# Side-chain recognition between an antibody Fv and Spt5

The target was transcription elongation factor Spt5 from Euryarchaeota.

Target sequence: MGIYAVKTTASQETTVADMLADRDNPGVLSALVPSDVTAYVLVEAEDENAVDRAIDRIPHAHSMVEGQTSMQEVEHFLTPKPSVSGVNEGDVVEIISGPFKGEKARIKRIDESSEEVTVELHESTVPIPVTVRGDHIRVLDSEER

Starting Fv, with each chain numbered sequentially: VH: QVQLQESGPGLVAPSQSLSITCTVSGFSLTSSNVNWVRQPPGKGLEWLGMIDFDGDTGYNSALKSRLSISKDNSKSQVFLKMNSLHTDDTARYYCARKKFGALFYWGQGTTVTVSS VL: DIVLTQSPASLSASVGETVTITCRASGNVYNRLAWYQQKQGKSPQLLVYYGSNLADGVPSRFSGSGSGTQYSLKINSLQPDDFGSYYCQHGYDNTYTFGGGTKLEIK

Computed backbone of the complex, before any changes:
Amino acid sequence: MGIYAVKTTASQETTVADMLADRDNPGVLSALVPSDVTAYVLVEAEDENAVDRAIDRIPHAHSMVEGQTSMQEVEHFLTPKPSVSGVNEGDVVEIISGPFKGEKARIKRIDESSEEVTVELHESTVPIPVTVRGDHIRVLDSEER
Amino acid sequence: QVQLQESGPGLVAPSQSLSITCTVSGFSLTSSNVNWVRQPPGKGLEWLGMIDFDGDTGYNSALKSRLSISKDNSKSQVFLKMNSLHTDDTARYYCARKKFGALFYWGQGTTVTVSS
Amino acid sequence: DIVLTQSPASLSASVGETVTITCRASGNVYNRLAWYQQKQGKSPQLLVYYGSNLADGVPSRFSGSGSGTQYSLKINSLQPDDFGSYYCQHGYDNTYTFGGGTKLEIK
Repeated sequence: MGIYAVKTTASQETTVADMLADRDNPGVLSALVPSDVTAYVLVEAEDENAVDRAIDRIPHAHSMVEGQTSMQEVEHFLTPKPSVSGVNEGDVVEIISGPFKGEKARIKRIDESSEEVTVELHESTVPIPVTVRGDHIRVLDSEER
Repeated sequence: QVQLQESGPGLVAPSQSLSITCTVSGFSLTSSNVNWVRQPPGKGLEWLGMIDFDGDTGYNSALKSRLSISKDNSKSQVFLKMNSLHTDDTARYYCARKKFGALFYWGQGTTVTVSS
Repeated sequence: DIVLTQSPASLSASVGETVTITCRASGNVYNRLAWYQQKQGKSPQLLVYYGSNLADGVPSRFSGSGSGTQYSLKINSLQPDDFGSYYCQHGYDNTYTFGGGTKLEIK
């Protein structure tokens, strides 16, 4: 009995997890899509061979990592992280998703409970605050500003 | 330590049947898939077929009508049978254990000559 | 059935050269593509699995790459021990097929 990692095509993690949990995969007990790591599925199985057999027939299951995933690594994947962890008011960020993708902005307010930040776009001719999710921004270092 | 060893008849007459046994150790046939591969003298590798942990089989479509793969889990043996032999079936025959979509562990192979 | 087209069928090269062998699949093999080296009179030996993972003990001058239907094996700085035959193989959906092989000879 152990936990194993399966590498997948990005955005196909849930599809692969659903196929792994199908009852036609003897020895596979459960599959979990980690919330903060892309392109992987964690699989609880009787042994490594059960996972190896199961992925043989699953599209988008590219490979499995040899050996078990440690309990410490599993705890890491199961512990939610706030998406606004490590950002501060006044930080300069780039928006990396959504309708303002590619715009530089300054953080004006952080709402940890909703995991959102309110930013002010640098290149806007109108200084309208925009609220985006914390995982839709990347903090810029001094050379990128 | 994973090992596979093939045992076959050596010389077989045309139109007869071939039987080869693969004896395995270091892993269980109830948890692993075994494949059969042959290589005619001076030629490339040809996949023949496989038997999975559950006893399901797959075969090379060009040879399927002549092939049968079976196993005895308690004896750690996998069996290849090929009917209606011709001289083109002269080859070295291998069994191999699958891991990670590839054949990680190979037997030494056994040579079978089909000749009058 | 998936057909693997391996090229070139033969290749002459000198020690120290870099060579690339290609394997094209007739359909997606979902990264279940392996490469084997076979020296005369010996069983095949696995070099690469999952398209790019080196098997234990394989020198880092070997590398596999590719995805979908197009895969390559690259050998940097050829050594005398690298001459022999090379085969690609797919192993998806309990079906296994070999490419036609590439004979790598010293020039």

All structures and binding changes described here were computed from modelled interfaces, not measured.

## 1. Light Tyr92Gln

Light Tyr92Gln, in CDR-L3, gave a predicted gain over the starting design and became the running best. The tyrosine had rested against target Asp56 and Arg57, whereas glutamine hydrogen-bonded to the Asp56 backbone. A flexible amide probably suited this exposed main chain better than a bulky ring.

The surroundings adjusted too. Light Arg32 gained a salt bridge to target Asp56 and lost its hydrogen bond to the target Ile55 backbone, while light Tyr30 and Asn31 lost their packing against target Pro59 and His62, respectively.

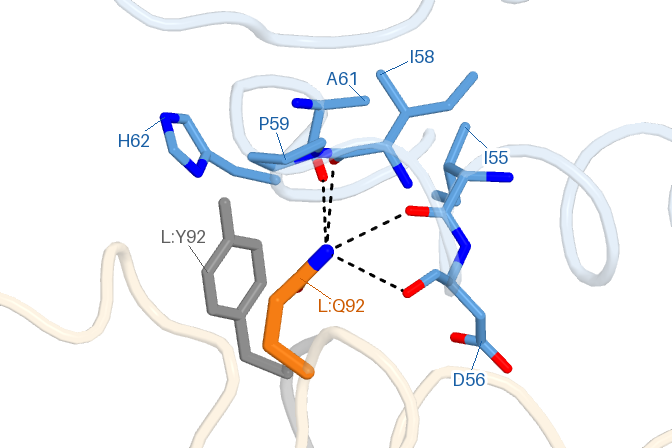
Light Tyr92Gln near target Asp56, Pro59 and His62, with the old side chain in gray overlaid on the new pose, the new one in orange and target residues in blue. Dashes in these pictures mark polar contacts in a single prediction; some don't hold up in repeat predictions, and the text doesn't count them.

## 2. Heavy Asn33Gln

Heavy Asn33Gln came out behind in the prediction and was dropped. This CDR-H1 asparagine had only grazed target Asp56, and glutamine made no lasting target contact, although light Arg32 gained a hydrogen bond to the target Ala61 backbone. The longer amide may have fitted less comfortably, but the contacts offered little explanation.

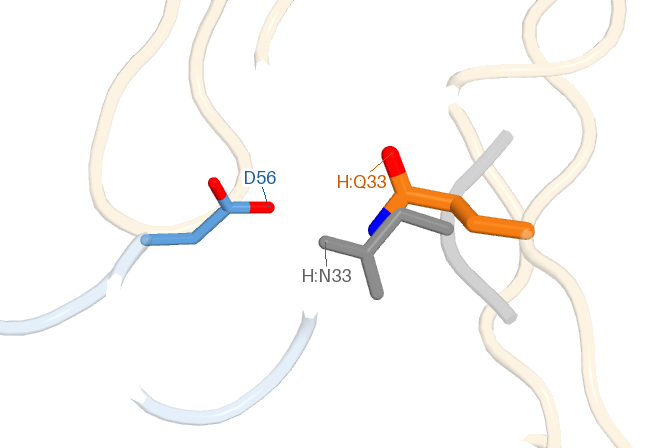
Heavy Asn33Gln beside target Asp56.

## 3. Light Tyr50Phe

Light Tyr50Phe was predicted to impair binding severely, so the running best stood. In CDR-L2, the tyrosine had lain against target Ser63 and hydrogen-bonded to the backbone of target Met64. Phenylalanine preserved the packing but lost the bond. Because the two side chains differ only by a hydroxyl, the comparison pointed to that group as an important anchor on the target strand.

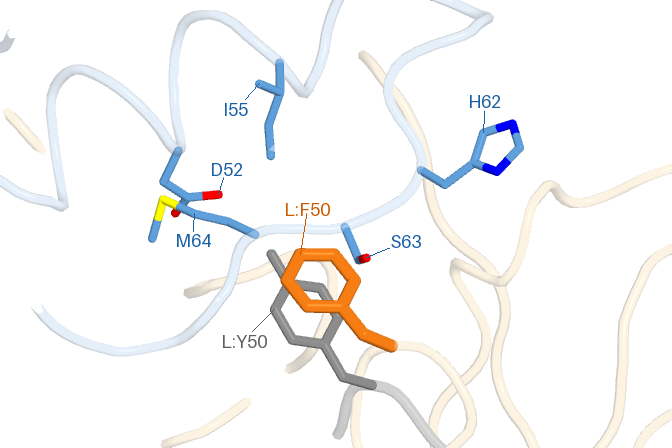
Light Tyr50Phe with target His62, Ser63 and Met64.

## 4. Heavy Phe100Pro

Heavy Phe100Pro brought a large predicted loss and was discarded. From CDR-H3, phenylalanine had packed against target Glu48, Asp52, Met64 and Glu66, while its backbone hydrogen-bonded to Asp52. Proline lost that bond and the Glu66 contact. The pose also shifted, bringing light Tyr30 against target Pro59 and breaking the bond between light Tyr50 and target Met64.

Proline has no backbone NH to donate, offers less surface and constrains a loop. Any of these properties could have contributed.

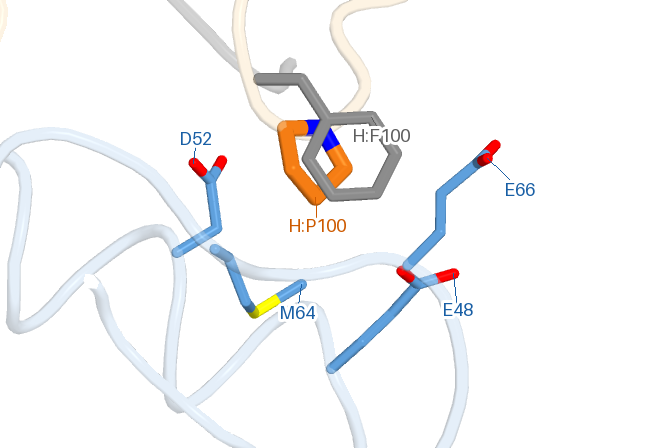
Heavy Phe100Pro among target Glu48, Asp52, Met64 and Glu66.

## 5. Light Tyr50Thr

With light Tyr50Thr, the candidate fell far behind the running best in the prediction. Threonine merely brushed target His62, giving up the packing on target Ser63 and the bond to Met64. Light Arg32 meanwhile exchanged its salt bridge with target Asp56 for hydrogen bonds to the backbone of target Ile55, Ile58 and Ala61. A hydroxyl was apparently not enough without the reach of the tyrosine ring.

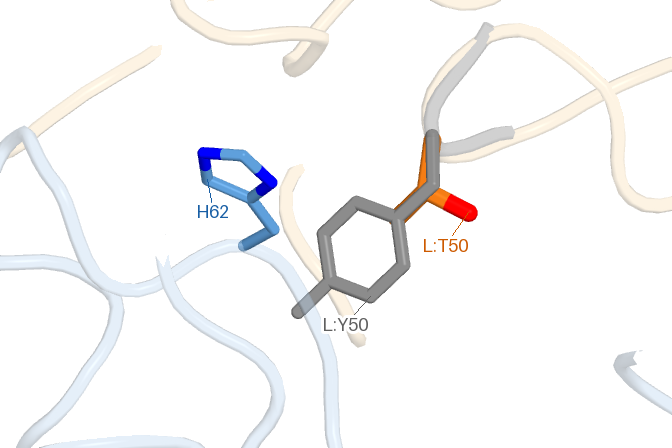
Light Tyr50Thr near target His62, with the old binder overlaid on the new pose.

## 6. Light Tyr50Glu

Light Tyr50Glu produced a large predicted loss, and tyrosine stayed. Glutamate still touched target Ser63 but made no hydrogen bond to the target Met64 backbone. Unlike a hydroxyl, a charged carboxylate cannot donate a hydrogen bond. As with phenylalanine, contact with Ser63 seemed insufficient by itself.

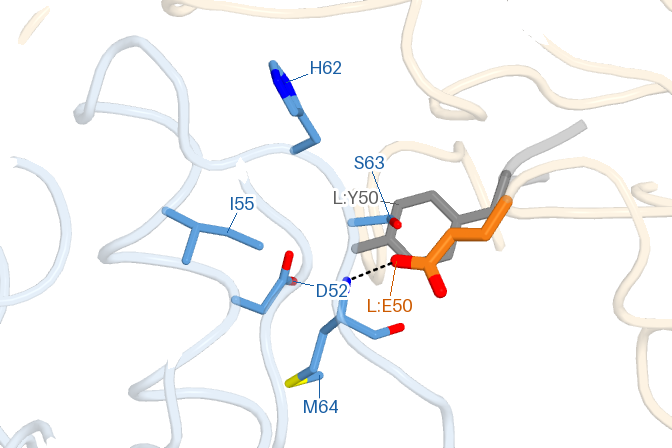
Light Tyr50Glu with target Asp52, Ser63 and Met64.

## 7. Light Gln92Val

Light Gln92Val was predicted to impair binding, and glutamine was retained. Valine scarcely reached target Asp56, and its nonpolar side chain could not reproduce the hydrogen bond to that residue's backbone. Light Tyr30 gained contact with target His60, and light Arg32 bonded to the backbone of target Ile55 and Ile58, evidently without compensating. Glutamine's advantage over both a larger and a smaller residue suggested that its well-placed amide mattered more than size.

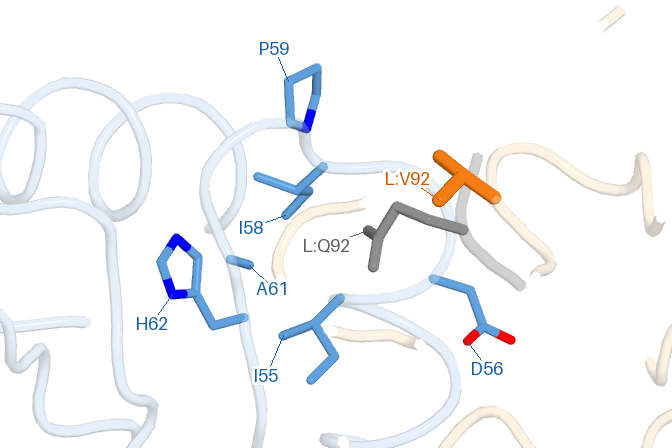
Light Gln92Val beside target Ile55, Asp56, Ile58 and Pro59.

## 8. Light Tyr50Gly

Light Tyr50Gly came out far behind in the prediction and was set aside. Without a side chain, the position kept only a faint contact with target Ser63 and no bond to Met64.

The pose shifted. Heavy Lys99 formed a salt bridge with target Glu48, and light Tyr30 moved from target His62 to Pro59 and His60. Heavy Phe53 left target Pro26, and light Tyr49 lost its hydrogen bond to target Glu66. Despite these wider changes, the missing Met64 bond was common to every replacement of light Tyr50 and remained the simplest explanation.

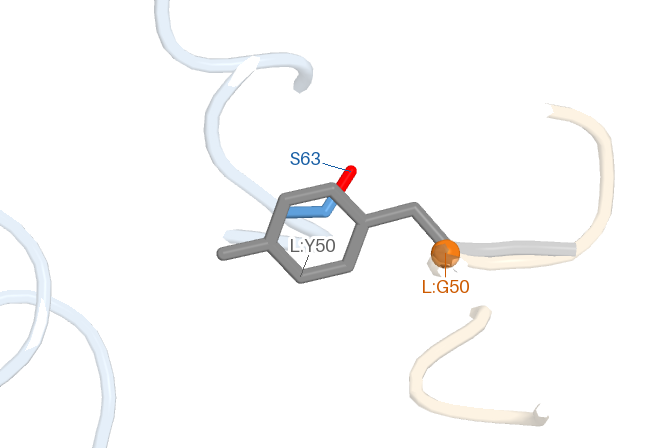
Light Tyr50Gly near target Ser63, with the old binder overlaid on the new pose.

## 9. Light Arg32Lys

Light Arg32Lys was predicted to improve binding and became the running best. The CDR-L1 arginine had formed a salt bridge with target Asp56, lain against target His62 and bonded to the His62 backbone. Lysine instead hydrogen-bonded to the backbone of target Ile55, Ile58 and Ala61.

Its compact ammonium group plausibly suited the carbonyls exposed where the target helix gave way to a loop. New contacts nearby may also have helped: light Tyr30 met target Pro59 and His60, and light Tyr96 hydrogen-bonded to target Asp56.

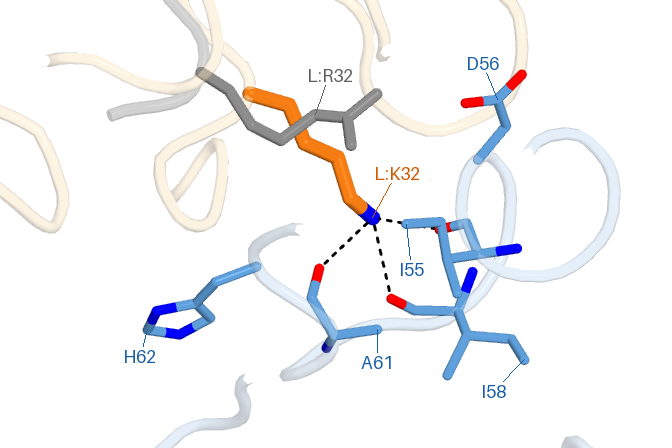
Light Arg32Lys with target Ile55, Asp56, Ile58, Ala61 and His62.

## 10. Heavy Lys98Thr + light Lys32Arg

Heavy Lys98Thr + light Lys32Arg came out ahead in the prediction, and both mutations were carried forward. In CDR-H3, lysine's salt bridges to target Asp52 and Asp56 gave way to a glancing contact between threonine and Asp56. The restored light Arg32 resumed its interactions with target Asp56 and His62. Elsewhere, target Arg57 gained packing from heavy Phe53 and a salt bridge from heavy Asp54. Light Tyr49 settled against target Glu66, while light Tyr30 left target Pro59 and His60.

This candidate differed from candidate 1 only by heavy Lys98Thr, so threonine was favored when light position 32 held arginine. It was never tried alongside light Lys32. The salt bridges of heavy Lys98 may not have repaid the cost of confining and desolvating a long, charged side chain.

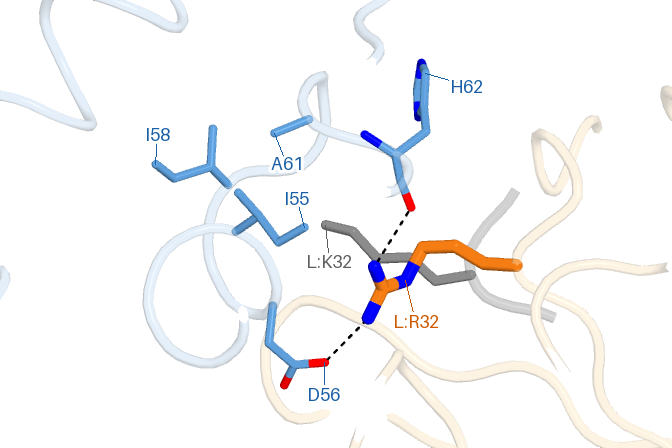
Light Lys32Arg with target Ile55, Asp56, Ile58, Ala61 and His62.

## 11. Heavy Asp54Arg

Heavy Asp54Arg left predicted binding essentially unchanged and was not adopted. The CDR-H2 aspartate's salt bridge to target Arg57 was replaced by packing against target Asp24 and Arg57, which placed like charges close together. Light Arg32 also lost its packing on target His62. The new packing may have offset the repulsion, or the original salt bridge may have been worth little.

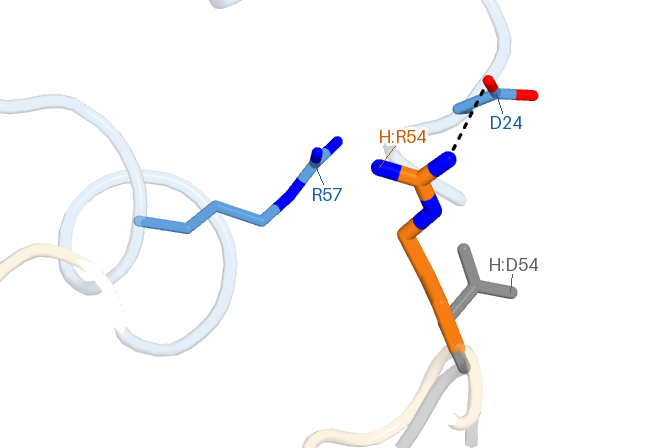
Heavy Asp54Arg near target Asp24 and Arg57.

## 12. Light Tyr30Leu

Light Tyr30Leu led to a predicted loss, leaving the running best in place. Both side chains packed against target His62 from CDR-L1, but with leucine present, light Gln92 no longer packed against target Asp56 and Pro59. The effect may therefore have been indirect, with the aromatic ring helping to position the neighboring CDR-L3.

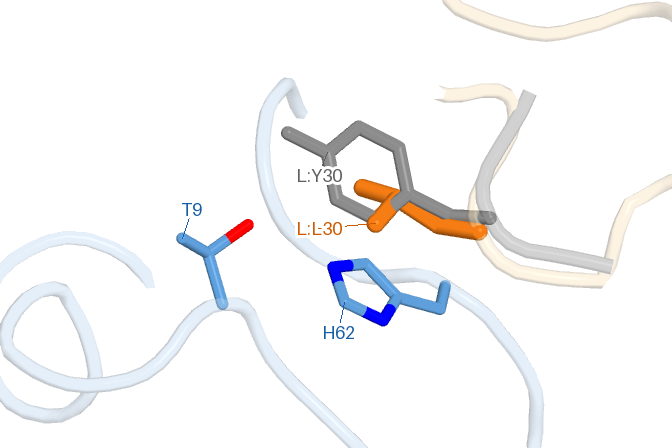
Light Tyr30Leu beside target Thr9 and His62.

## 13. Heavy Asp54Arg + light Asp93Asn

Heavy Asp54Arg + light Asp93Asn came out about level with the running best in the prediction, and neither mutation was kept. Heavy Arg54 again lay against the like-charged target Arg57, and light Arg32 again lost its packing on target His62. In CDR-L3, asparagine preserved aspartate's main-chain hydrogen bond to the target Asp56 backbone. Since heavy Asp54Arg alone had been neutral, light Asp93Asn appeared neutral too, consistent with a bond that did not involve its side chain.

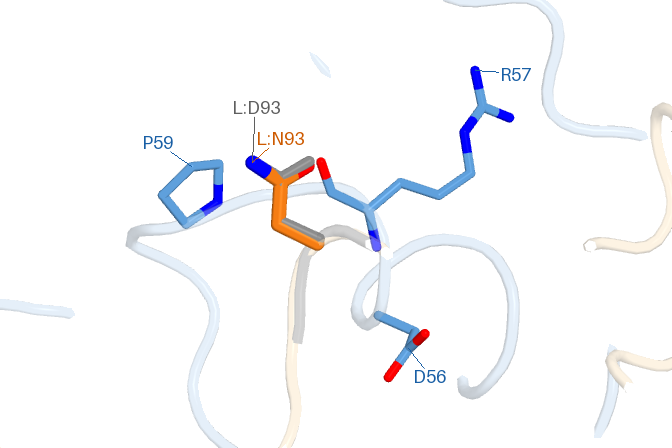
Light Asp93Asn with target Asp56, Arg57 and Pro59.

## 14. Heavy Phe53Ile

Heavy Phe53Ile was predicted to impair binding greatly and was rejected. The CDR-H2 phenylalanine had spanned target Pro26, Arg53 and Arg57, whereas isoleucine reached only Pro26 and Arg53. The backbone of heavy Ser31 also lost its hydrogen bond to target Asn49, and a new salt bridge between heavy Asp56 and target Arg57 did not make up the difference. A flat aromatic face probably complemented the proline and arginines better than a branched aliphatic group.

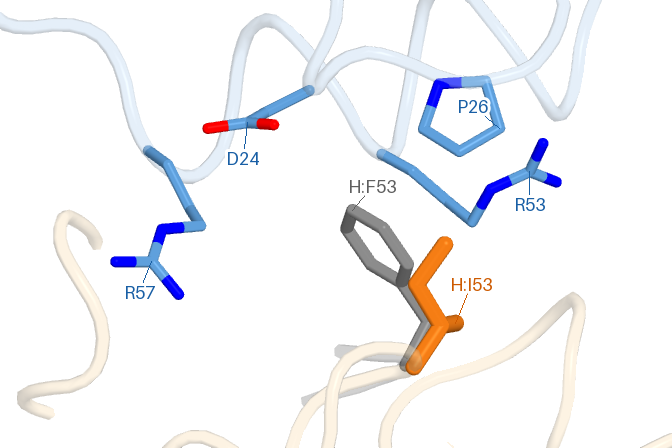
Heavy Phe53Ile among target Asp24, Pro26, Arg53 and Arg57.

## The resulting design

Candidate 10 was the overall best, with a large predicted gain over the start and a confidently modelled interface. Because light position 32 had returned to arginine, its net mutations were heavy Lys98Thr + light Tyr92Gln.

Final sequence: VH: QVQLQESGPGLVAPSQSLSITCTVSGFSLTSSNVNWVRQPPGKGLEWLGMIDFDGDTGYNSALKSRLSISKDNSKSQVFLKMNSLHTDDTARYYCARTKFGALFYWGQGTTVTVSS VL: DIVLTQSPASLSASVGETVTITCRASGNVYNRLAWYQQKQGKSPQLLVYYGSNLADGVPSRFSGSGSGTQYSLKINSLQPDDFGSYYCQHGQDNTYTFGGGTKLEIK

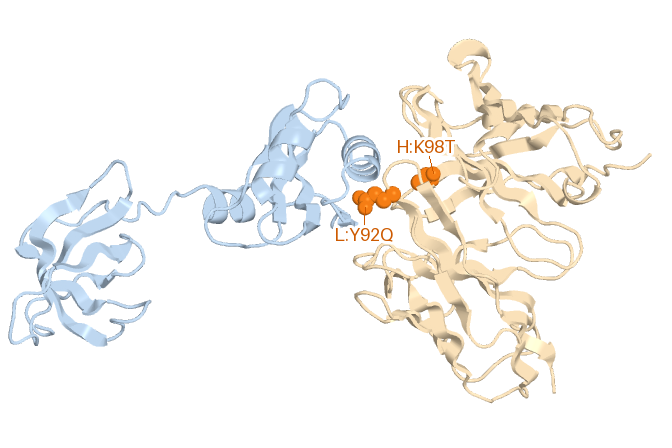
The final complex, with the target in pale blue, the binder in pale orange, and heavy Thr98 and light Gln92 as orange spheres.

## What Spt5 wants from a binder

The predictions favored aromatic anchors combined with hydrogen bonds to the target backbone. Light position 50 needed tyrosine, whose hydroxyl reached target Met64. Phenylalanine was strongly preferred at heavy 53, against target Pro26, Arg53 and Arg57, and at heavy 100, against target Glu48, Asp52, Met64 and Glu66, although each faced only one alternative.

Glutamine was favored at light 92, where it ultimately bonded to the backbone of target Ile55, Ile58 and Ala61. Either arginine or lysine served at light 32, and with arginine there, threonine was preferred to lysine at heavy 98. Heavy 54 and light 93 tolerated the charge changes tried.

The predictions argued most strongly against replacing the aromatic anchors, and also against valine at light 92, leucine at light 30 and glutamine at heavy 33. Salt bridges alone were a poor guide to predicted binding.